The target is a RimJ/RimL-family protein N-acetyltransferase from Bacteroidota: MIITGEKFVLRPFTMQDVPAVAKYANNKAIADNLRDVFPHPYSEQDAEEFIRYMTIQSEPMTHFAIDIDGEAVGTIGIFLKSDVYRKNAEIGYWLAEPFWGKGIITEVIKLIVAYAFATFDLVRIYAEPFATNVGSIRALEKAGFVREALLRQAAIKNDVLLDSTIYARLKP

The starting binder is a 64-residue miniprotein: MNEEKLEEFAYMMAYRVLQVKYGKDTDEGLNEDEVEKVFEKLKADPEEYFGGHASAKQLLKLLE

Predicted starting complex, target first:
């Protein structure tokens, strides 16, 4: 399955993406905005392990490579919830630093939200950026997400306590 | 998700986690009971351990 944006394509990962992902994900500015499960330094083995998992997903797809000019320059994923939260999904994403500030991630989020509501039985999609991640917060706001919470001192990253946030968008 | 492929992946990751733990490049000499314990934990909640990112070195940190 492929979703086409103005400057990118959302597509399945392939193992040919390992070198590009390893190159672009090896960036501390990216890692500092993500949970510690995202490694830094980021190796080719880290990319191989991640992409191998992504290749075993079935349809309907929940995880996409962000392709610009034939390279995987980032990813966006839909994390479906279970039990009483089964009408919810969380989204998570990163984009290679050279492509920041160009409106790309905003359009990615909009397309994934539309796809997720059309494909899965959801009423709410949310994200949990650190409060310091102003780029992600701005993109979420432009994509129609509304802040629901400020979670004071909820995370520790690089030995520094950080606030986290919850941004959500409801099905129209 | 293909259950058979998921089990194969989880086993591979369990071995890689223990390779990281013991500083090894191969599966040779790894304790099979320890591998099974790691595998069972990873298999029980694959989206928790692999969905955001799948990395044997980071998984070792989470499991310790």
């Amino acid at each position: 399955m492929i979703i086409t944006g103005e400057k990118f394509v959302l597509r399945p990962f392939t193992m040919q993406d390992v070198p590009a992902v390893a190159k672009y994900a090896n960036n501390k500015a990216i890692a500092d905005n993500l949970r510690d499960v995202f490694p830094h330094p980021y190796s080719e083995q880290d990319a191989e392990e991640f992409i191998r998992y992504m290749t075993i997903q079935s349809e309907p797809m929940t995880h996409f490579a962000i392709d610009i000019d034939g390279e995987a320059v980032g990813t966006i994923g839909i994390f479906l919830k279970s039990d009483v939260y089964r009408k919810n999904a969380e989204i998570g994403y990163w984009l290679a630093e050279p492509f920041w500030g160009k409106g790309i991630i905003t359009e990615v989020i909009k397309l994934i939200v539309a796809y997720a509501f059309a494909t899965f039985d959801l009423v709410r999609i949310y994200a949990e950026p650190f409060a310091t991640n102003v780029g992600s917060i701005r993109a979420l706001e432009k994509a129609g997400f509304v802040r629901e919470a400020l979670l004071r001192q909820a995370a520790i990253k690089n030995d520094v306590l950080l606030d986290s946030t919850i941004y959500a968008r409801l099905k129209p | 998700m293909n259950e058979e492929k998921l089990e194969e992946f989880a086993y591979m990751m369990a071995y890689r986690v223990l390779q990281v733990k013991y500083g090894k490049d191969t599966d040779e000499g790894l304790n099979e009971d320890e591998v099974e314990k790691v595998f069972e934990k990873l298999k029980a909640d694959p989206e928790e351990y692999f969905g955001g990112h799948a990395s044997a070195k980071q998984l070792l940190k989470l499991l310790e």

The site centers on a target helix carrying Asp46, Glu48, Glu49, Phe50, Arg52, Tyr53 and Ile56. Beside it lie a loop containing Val37, Phe38 and Pro39, and strands bearing His63, Phe79 and Glu90. All structures here are modelled, and every effect on binding is a prediction drawn from them, not a measurement.

Mutations are always in the binder. Each mutant is made from and compared with the template, the best design up to that point.

## Mutant 1: position 9

Changing phenylalanine 9 to glutamate makes the modelled interaction much weaker. In the template, this ring on the binder's first helix lies against target Arg52, Tyr53 and Ile56. The mutant cannot be placed reliably, probably because a small, charged side chain is a poor substitute on this largely nonpolar patch.

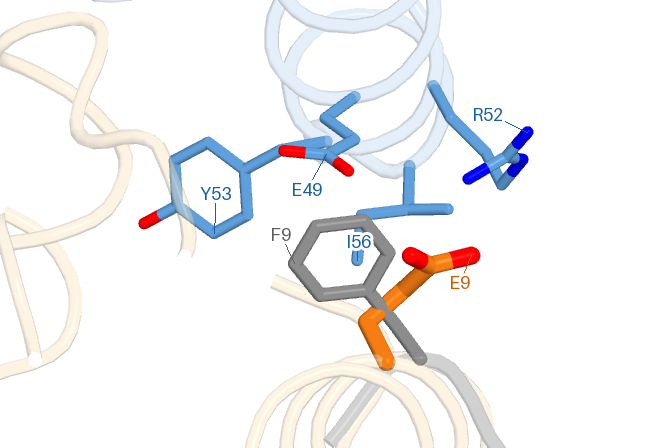
Phenylalanine 9 to glutamate near target Arg52, Tyr53 and Ile56, with the old side chain gray, the new one orange and target residues blue. In every panel, a dashed line is a polar contact in that particular model; the discussion ignores those that don't recur across predictions.

## Mutant 2: positions 46, 55 and 58

With proline 46 to glutamine, serine 55 to aspartate and glutamine 58 to arginine, the binder is far less likely to bind, by the model. Originally, Pro46 grazes target Tyr53, Ser55 hydrogen-bonds to target Asp46, and Gln58 bonds to the backbone of target Asp36. No dependable arrangement emerges for the mutant. Repulsion between the new aspartate and Asp46 is plausible, but any of the mutations could contribute.

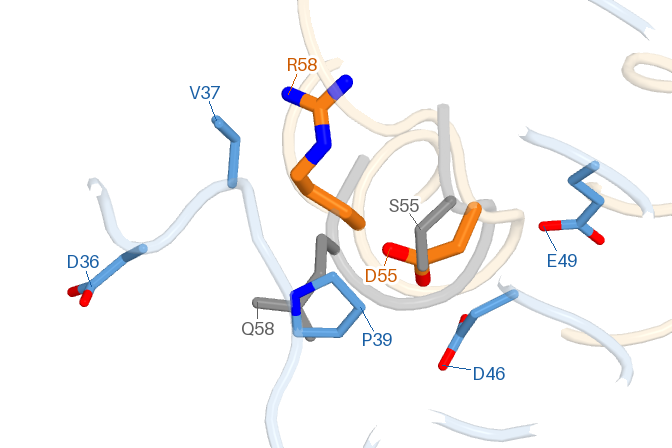
Serine 55 to aspartate and glutamine 58 to arginine, with target Asp36, Val37, Pro39 and Asp46.

## Mutant 3: position 6

The modelled interaction gets weaker on changing leucine 6 to tryptophan. This first-helix leucine rests on target Ile56, and the indole reaches Tyr53 as well. However, binder Met1 loses its hold on target Tyr53, Ile56 and Gln57, suggesting that the larger ring displaces useful packing.

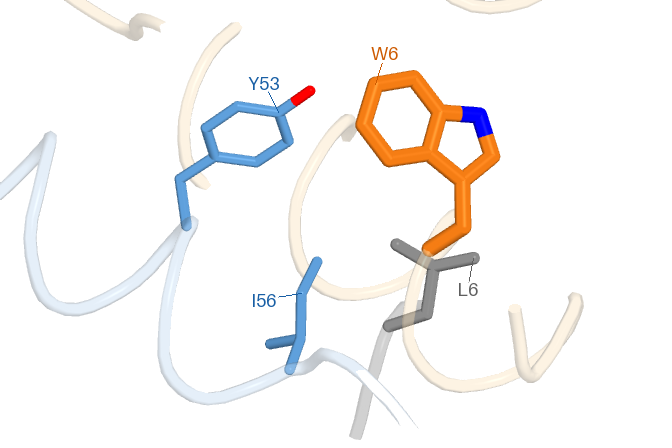
Leucine 6 to tryptophan beside target Tyr53 and Ile56.

## Mutant 4: positions 9, 50 and 62

Combining phenylalanine 9 to histidine, phenylalanine 50 to glycine and leucine 62 to serine leaves a much weaker modelled interaction. Both phenylalanines normally touch target Tyr53, while Leu62 has no lasting target contact. The mutant's position is uncertain. Loss of hydrophobic surface is a likely cause, though glycine and serine may also destabilize the binder's helices.

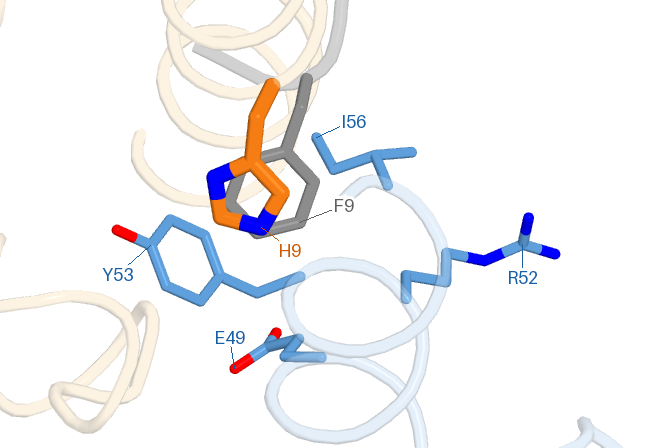
Phenylalanine 9 to histidine, with target Glu49, Arg52, Tyr53 and Ile56.

## Mutant 5: position 46

Proline 46 to phenylalanine makes the design much less likely to bind, by the model. The proline, in the third helix, only brushes target Tyr53, and the mutant has no trustworthy placement. So light a contact does not explain the loss; the proline may matter for the binder's local shape.

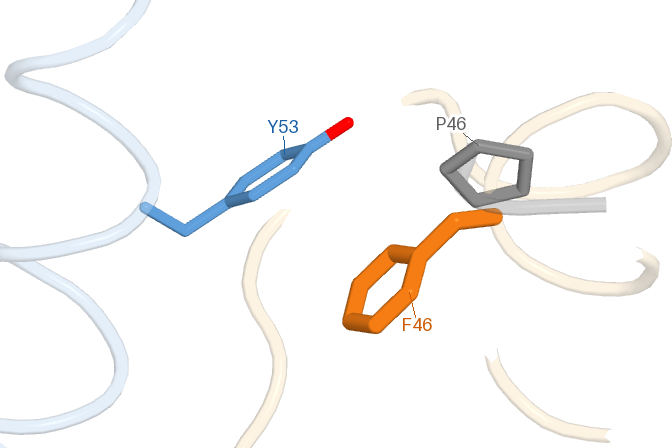
Proline 46 to phenylalanine near target Tyr53.

## Mutant 6: position 58

Changing glutamine 58 to threonine makes the modelled interaction stronger. This fourth-helix residue stays against target Val37 and Pro39, but its hydrogen bond moves from the backbone of Asp36 to that of Val37. Short, branched threonine may fit this loop better, offering both a methyl and a hydroxyl.

Nearby, binder Glu47 settles against target His63, and binder His53 trades packing on target Pro39 and Asp46 for contact with Trp94. This mutant becomes the template.

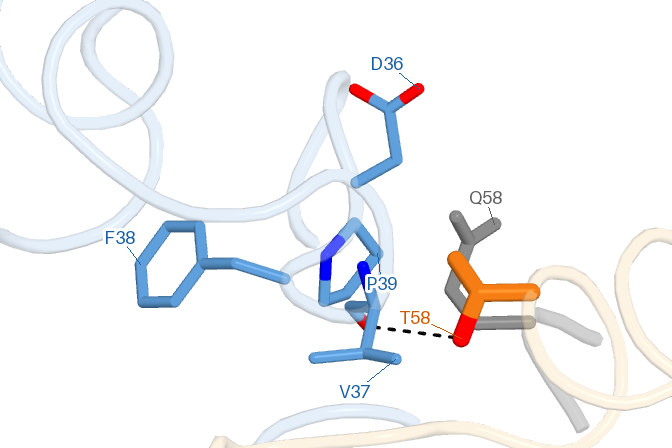
Glutamine 58 to threonine beside target Asp36, Val37, Phe38 and Pro39.

## Mutant 7: positions 12, 53 and 55

Together, methionine 12 to tryptophan, histidine 53 to phenylalanine and serine 55 to phenylalanine weaken the modelled interaction. Trp12 extends from target Arg52 onto Glu48 and Glu49, and Phe55 covers target Pro39, Tyr42, Asp46 and Phe50. Yet the serine's hydrogen bond to Asp46 disappears, as do the histidine's to target Tyr42 and Trp94, and Phe53 touches only Val37. The binder shifts, perhaps to accommodate the added bulk.

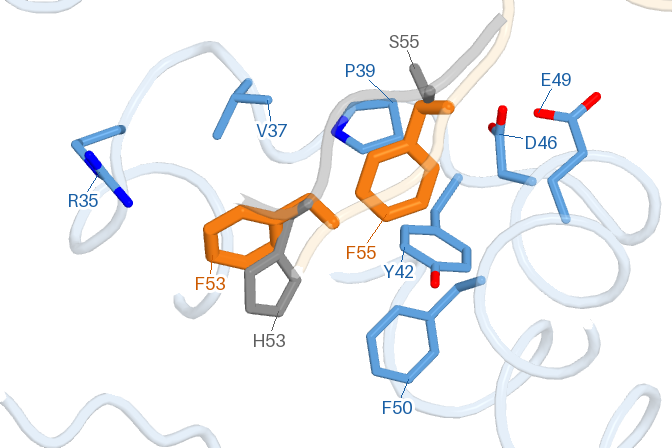
Histidine 53 and serine 55 to phenylalanine, with target Val37, Pro39, Tyr42, Asp46 and Phe50.

## Mutant 8: positions 31, 35, 45 and 52

The modelled interaction gets stronger with asparagine 31 to serine, valine 35 to isoleucine, aspartate 45 to asparagine and glycine 52 to arginine. Only position 52, in a loop, engages the target. Where glycine skims Val37 and Phe38, arginine lies along Arg35 and Phe79 and forms a salt bridge with Glu90, despite nearby positive charge from Arg35 and Lys81.

Binder Glu48 also pairs with target Lys81, while Ser55 loses its bond to target Asp46. The arginine is the likeliest contributor, though it is not tested alone. All four mutations enter the template.

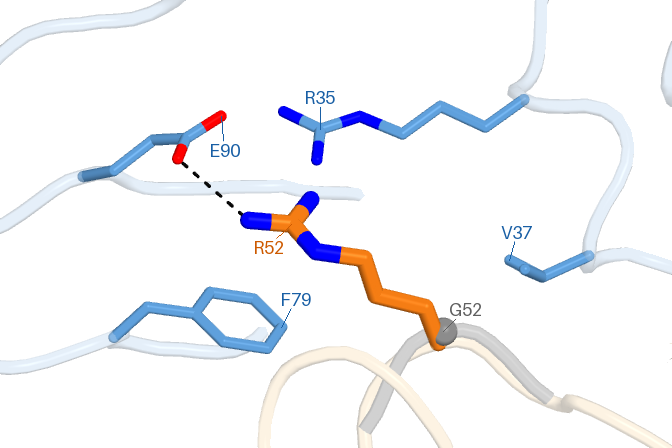
Glycine 52 to arginine among target Arg35, Val37, Phe79 and Glu90.

## Mutant 9: position 11

Tyrosine 11 to arginine leaves the modelled interaction essentially unchanged. Neither side chain makes lasting contact with the target from this first-helix position, which probably explains the tolerance. The template keeps tyrosine.

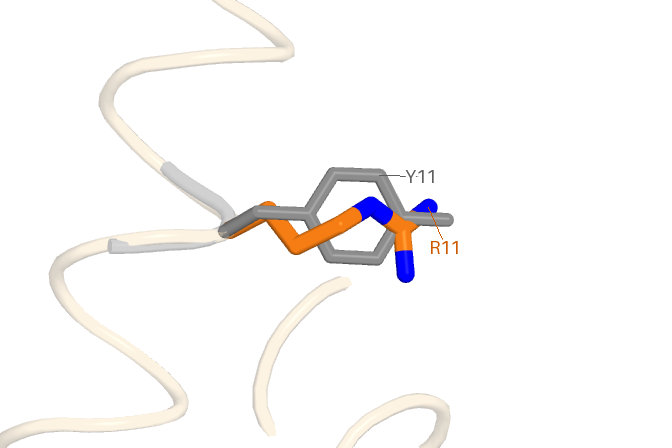
Tyrosine 11 to arginine, with no target residue close enough to be drawn.

## Mutant 10: positions 19, 37 and 53

A mutant carrying glutamine 19 to arginine, lysine 37 to glutamate and histidine 53 to alanine is more likely to bind, by the model. Positions 19 and 37 stay clear of the target. At 53, in the binder's strand, alanine keeps contact with target Phe38 but gives up Tyr42, Phe50 and Trp94, hydrogen bonds included. Binder Glu48 also loses its salt bridges.

In exchange, binder Ala54 meets target Glu49 and Phe50, and Ser55 regains its bond to target Asp46. A smaller residue may let the strand seat better, although the distant mutations could also matter. All three are carried forward.

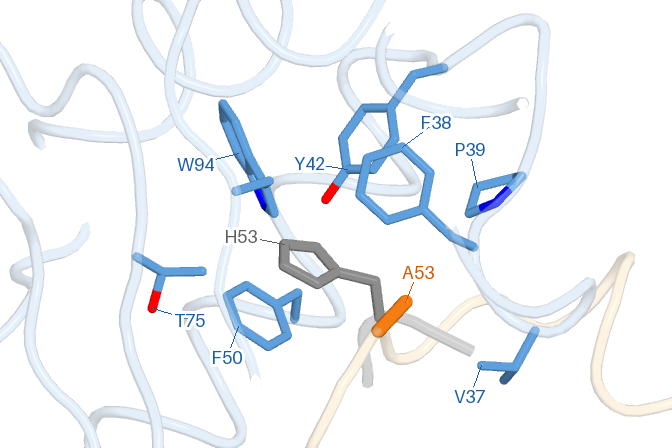
Histidine 53 to alanine, with target Phe38, Tyr42, Phe50 and Trp94.

## Mutant 11: positions 16, 54 and 57

Arginine 16 to methionine, alanine 54 to lysine and lysine 57 to arginine greatly weaken the modelled interaction. On the first helix, Arg16 forms salt bridges with target Glu48 and Glu49, whereas neutral methionine only touches Gln45. Lys54 loses the alanine's contacts with target Glu49 and Phe50, and the binder moves. Arg57 preserves the salt bridge to target Asp46 and adds a bond to the Pro41 backbone, so the other mutations seem the likelier causes.

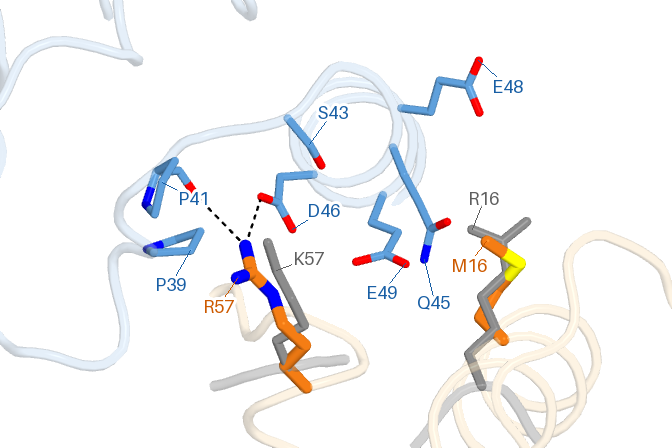
Arginine 16 to methionine and lysine 57 to arginine, with target Pro41, Gln45, Asp46, Glu48 and Glu49.

## Mutant 12: position 16

Changing arginine 16 to lysine makes the binder less likely to bind, by the model. Lysine still pairs with target Glu49 but no longer with Glu48, suggesting that arginine's broad guanidinium group is needed to span both. Binder Ala54 and Ser55 also lose contacts, and restored salt bridges from binder Glu48 to target Arg35 and Lys81 evidently do not compensate.

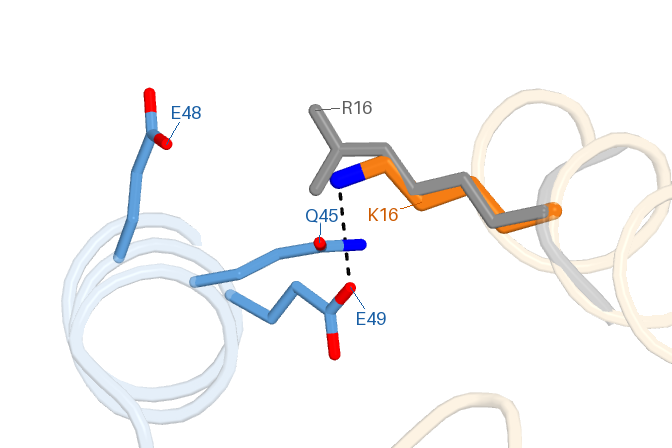
Arginine 16 to lysine near target Gln45, Glu48 and Glu49.

## Mutant 13: positions 2, 16, 47 and 52

With asparagine 2 to alanine, arginine 16 to leucine, glutamate 47 to phenylalanine and arginine 52 to leucine, the modelled interaction gets much weaker. Asn2 scarcely meets target Ile56, but both arginines form salt bridges, and Glu47 hydrogen-bonds to target Tyr53 and His63. Hydrophobic replacements cannot supply these bonds, which may be why no reliable complex emerges. Their separate effects are unknown.

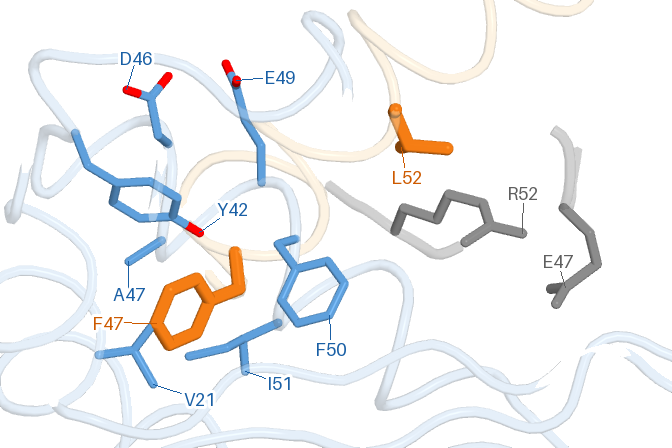
Glutamate 47 to phenylalanine and arginine 52 to leucine, in a view showing target Tyr42, Asp46, Glu49 and Phe50.

## Mutant 14: position 13

Methionine 13 to alanine sharply weakens the modelled interaction. The methionine lies against target Glu49, which alanine does not reach. Along the same helix, binder Leu6, Phe9 and Met12 lose contact with target Ile56, Glu49 and Arg52, respectively. Met13 therefore appears to help seat the whole helix.

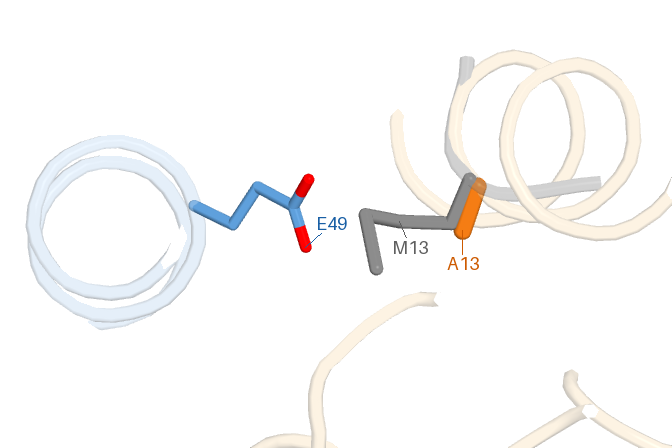
Methionine 13 to alanine beside target Glu49.

## Mutant 15: position 50

By the model, changing phenylalanine 50 to valine makes binding far less likely. Either residue touches target Tyr53 from the third helix. With valine, however, binder Ala54 loses target Glu49 and Phe50, and Ser55 loses its packing on target Pro39, although Ala53 gains a contact. The ring may brace the adjoining strand as well as covering the tyrosine.

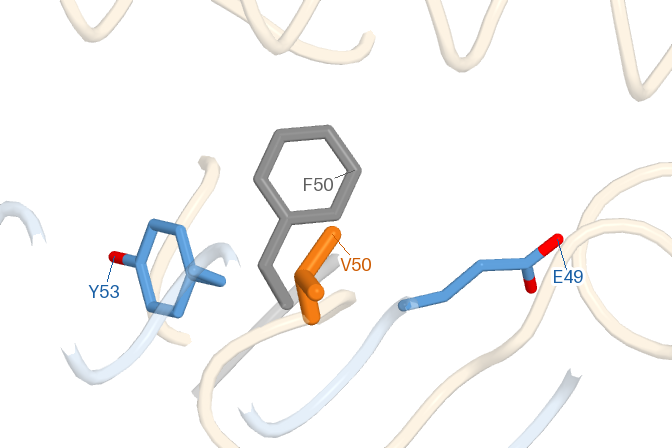
Phenylalanine 50 to valine near target Glu49 and Tyr53.

## Mutant 16: position 55

The modelled interaction gets much weaker with serine 55 to arginine. The arginine stays on target Pro39 and replaces the serine's hydrogen bond to Asp46 with a salt bridge. But binder Ala53 and Ala54 lose contact with target Phe38 and Phe50, respectively. The long side chain probably crowds the strand, at a cost the charge pair cannot repay.

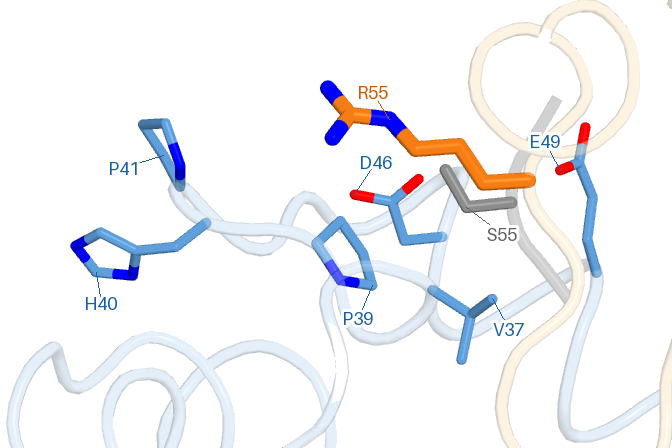
Serine 55 to arginine, with target Val37, Pro39, Pro41 and Asp46.

## Mutant 17: positions 12, 51 and 53

Methionine 12 to tyrosine, glycine 51 to phenylalanine and alanine 53 to lysine make the design much less likely to bind, by the model. Tyr12 keeps target Arg52 and adds Glu49, while binder Phe9 and Arg16 lose their packing on that glutamate. Phe51 rests on target Phe79, where the loop glycine skirts Phe50, Tyr53, Met54, His63 and Phe79. Lys53 loses target Phe38. Crowding is plausible, but no single mutation can be blamed.

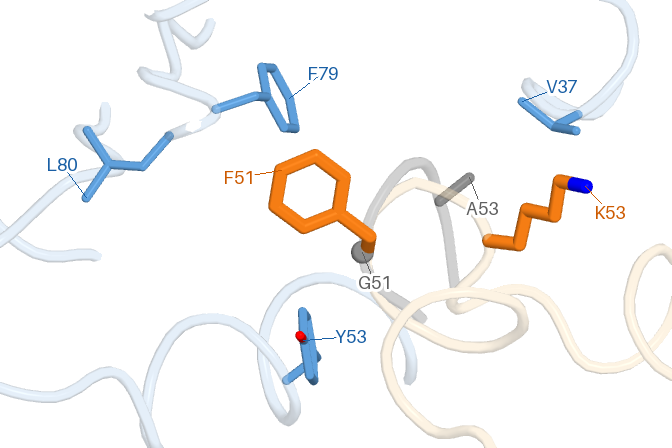
Glycine 51 to phenylalanine and alanine 53 to lysine, with target Val37, Tyr53, Phe79 and Leu80.

## The resulting design

The best design is mutant 10, which also carries the mutations of mutants 6 and 8. Its modelled interaction is much stronger than the starting binder's, and its interface is predicted with confidence.

Its sequence is: MNEEKLEEFAYMMAYRVLRVKYGKDTDEGLSEDEIEEVFEKLKANPEEYFGRAASAKTLLKLLE

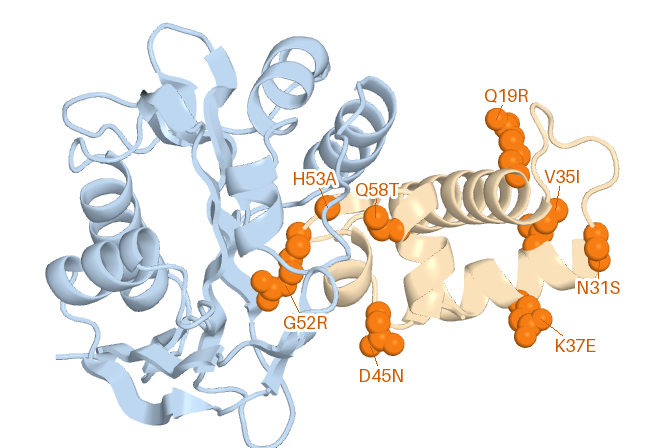
The whole complex, with the target pale blue, the binder pale orange and side chains that differ from the start as orange spheres.

## What the target wants

Along the target helix, the predictions favor hydrophobic cover: binder Phe9 and Phe50 on target Tyr53, Leu6 on Ile56, and Met13 on Glu49. They prefer arginine to lysine at binder position 16, where it spans target Glu48 and Glu49, and proline at 46. The favored design also pairs binder Glu47 with target Tyr53 and His63, Arg52 with Glu90, and Lys57 with Asp46, although none of these is tested alone.

Around the target's Val37 to Pro39 loop and Asp46, the predictions favor small residues: serine at binder position 55, threonine at 58 and, on less direct evidence, alanine at 53 and 54. They disfavor added bulk at 6, 46 and 55, shorter side chains at 13 and 50, and negative charge at 9. An extra contact or salt bridge tends to bring no predicted gain when it unseats neighboring residues.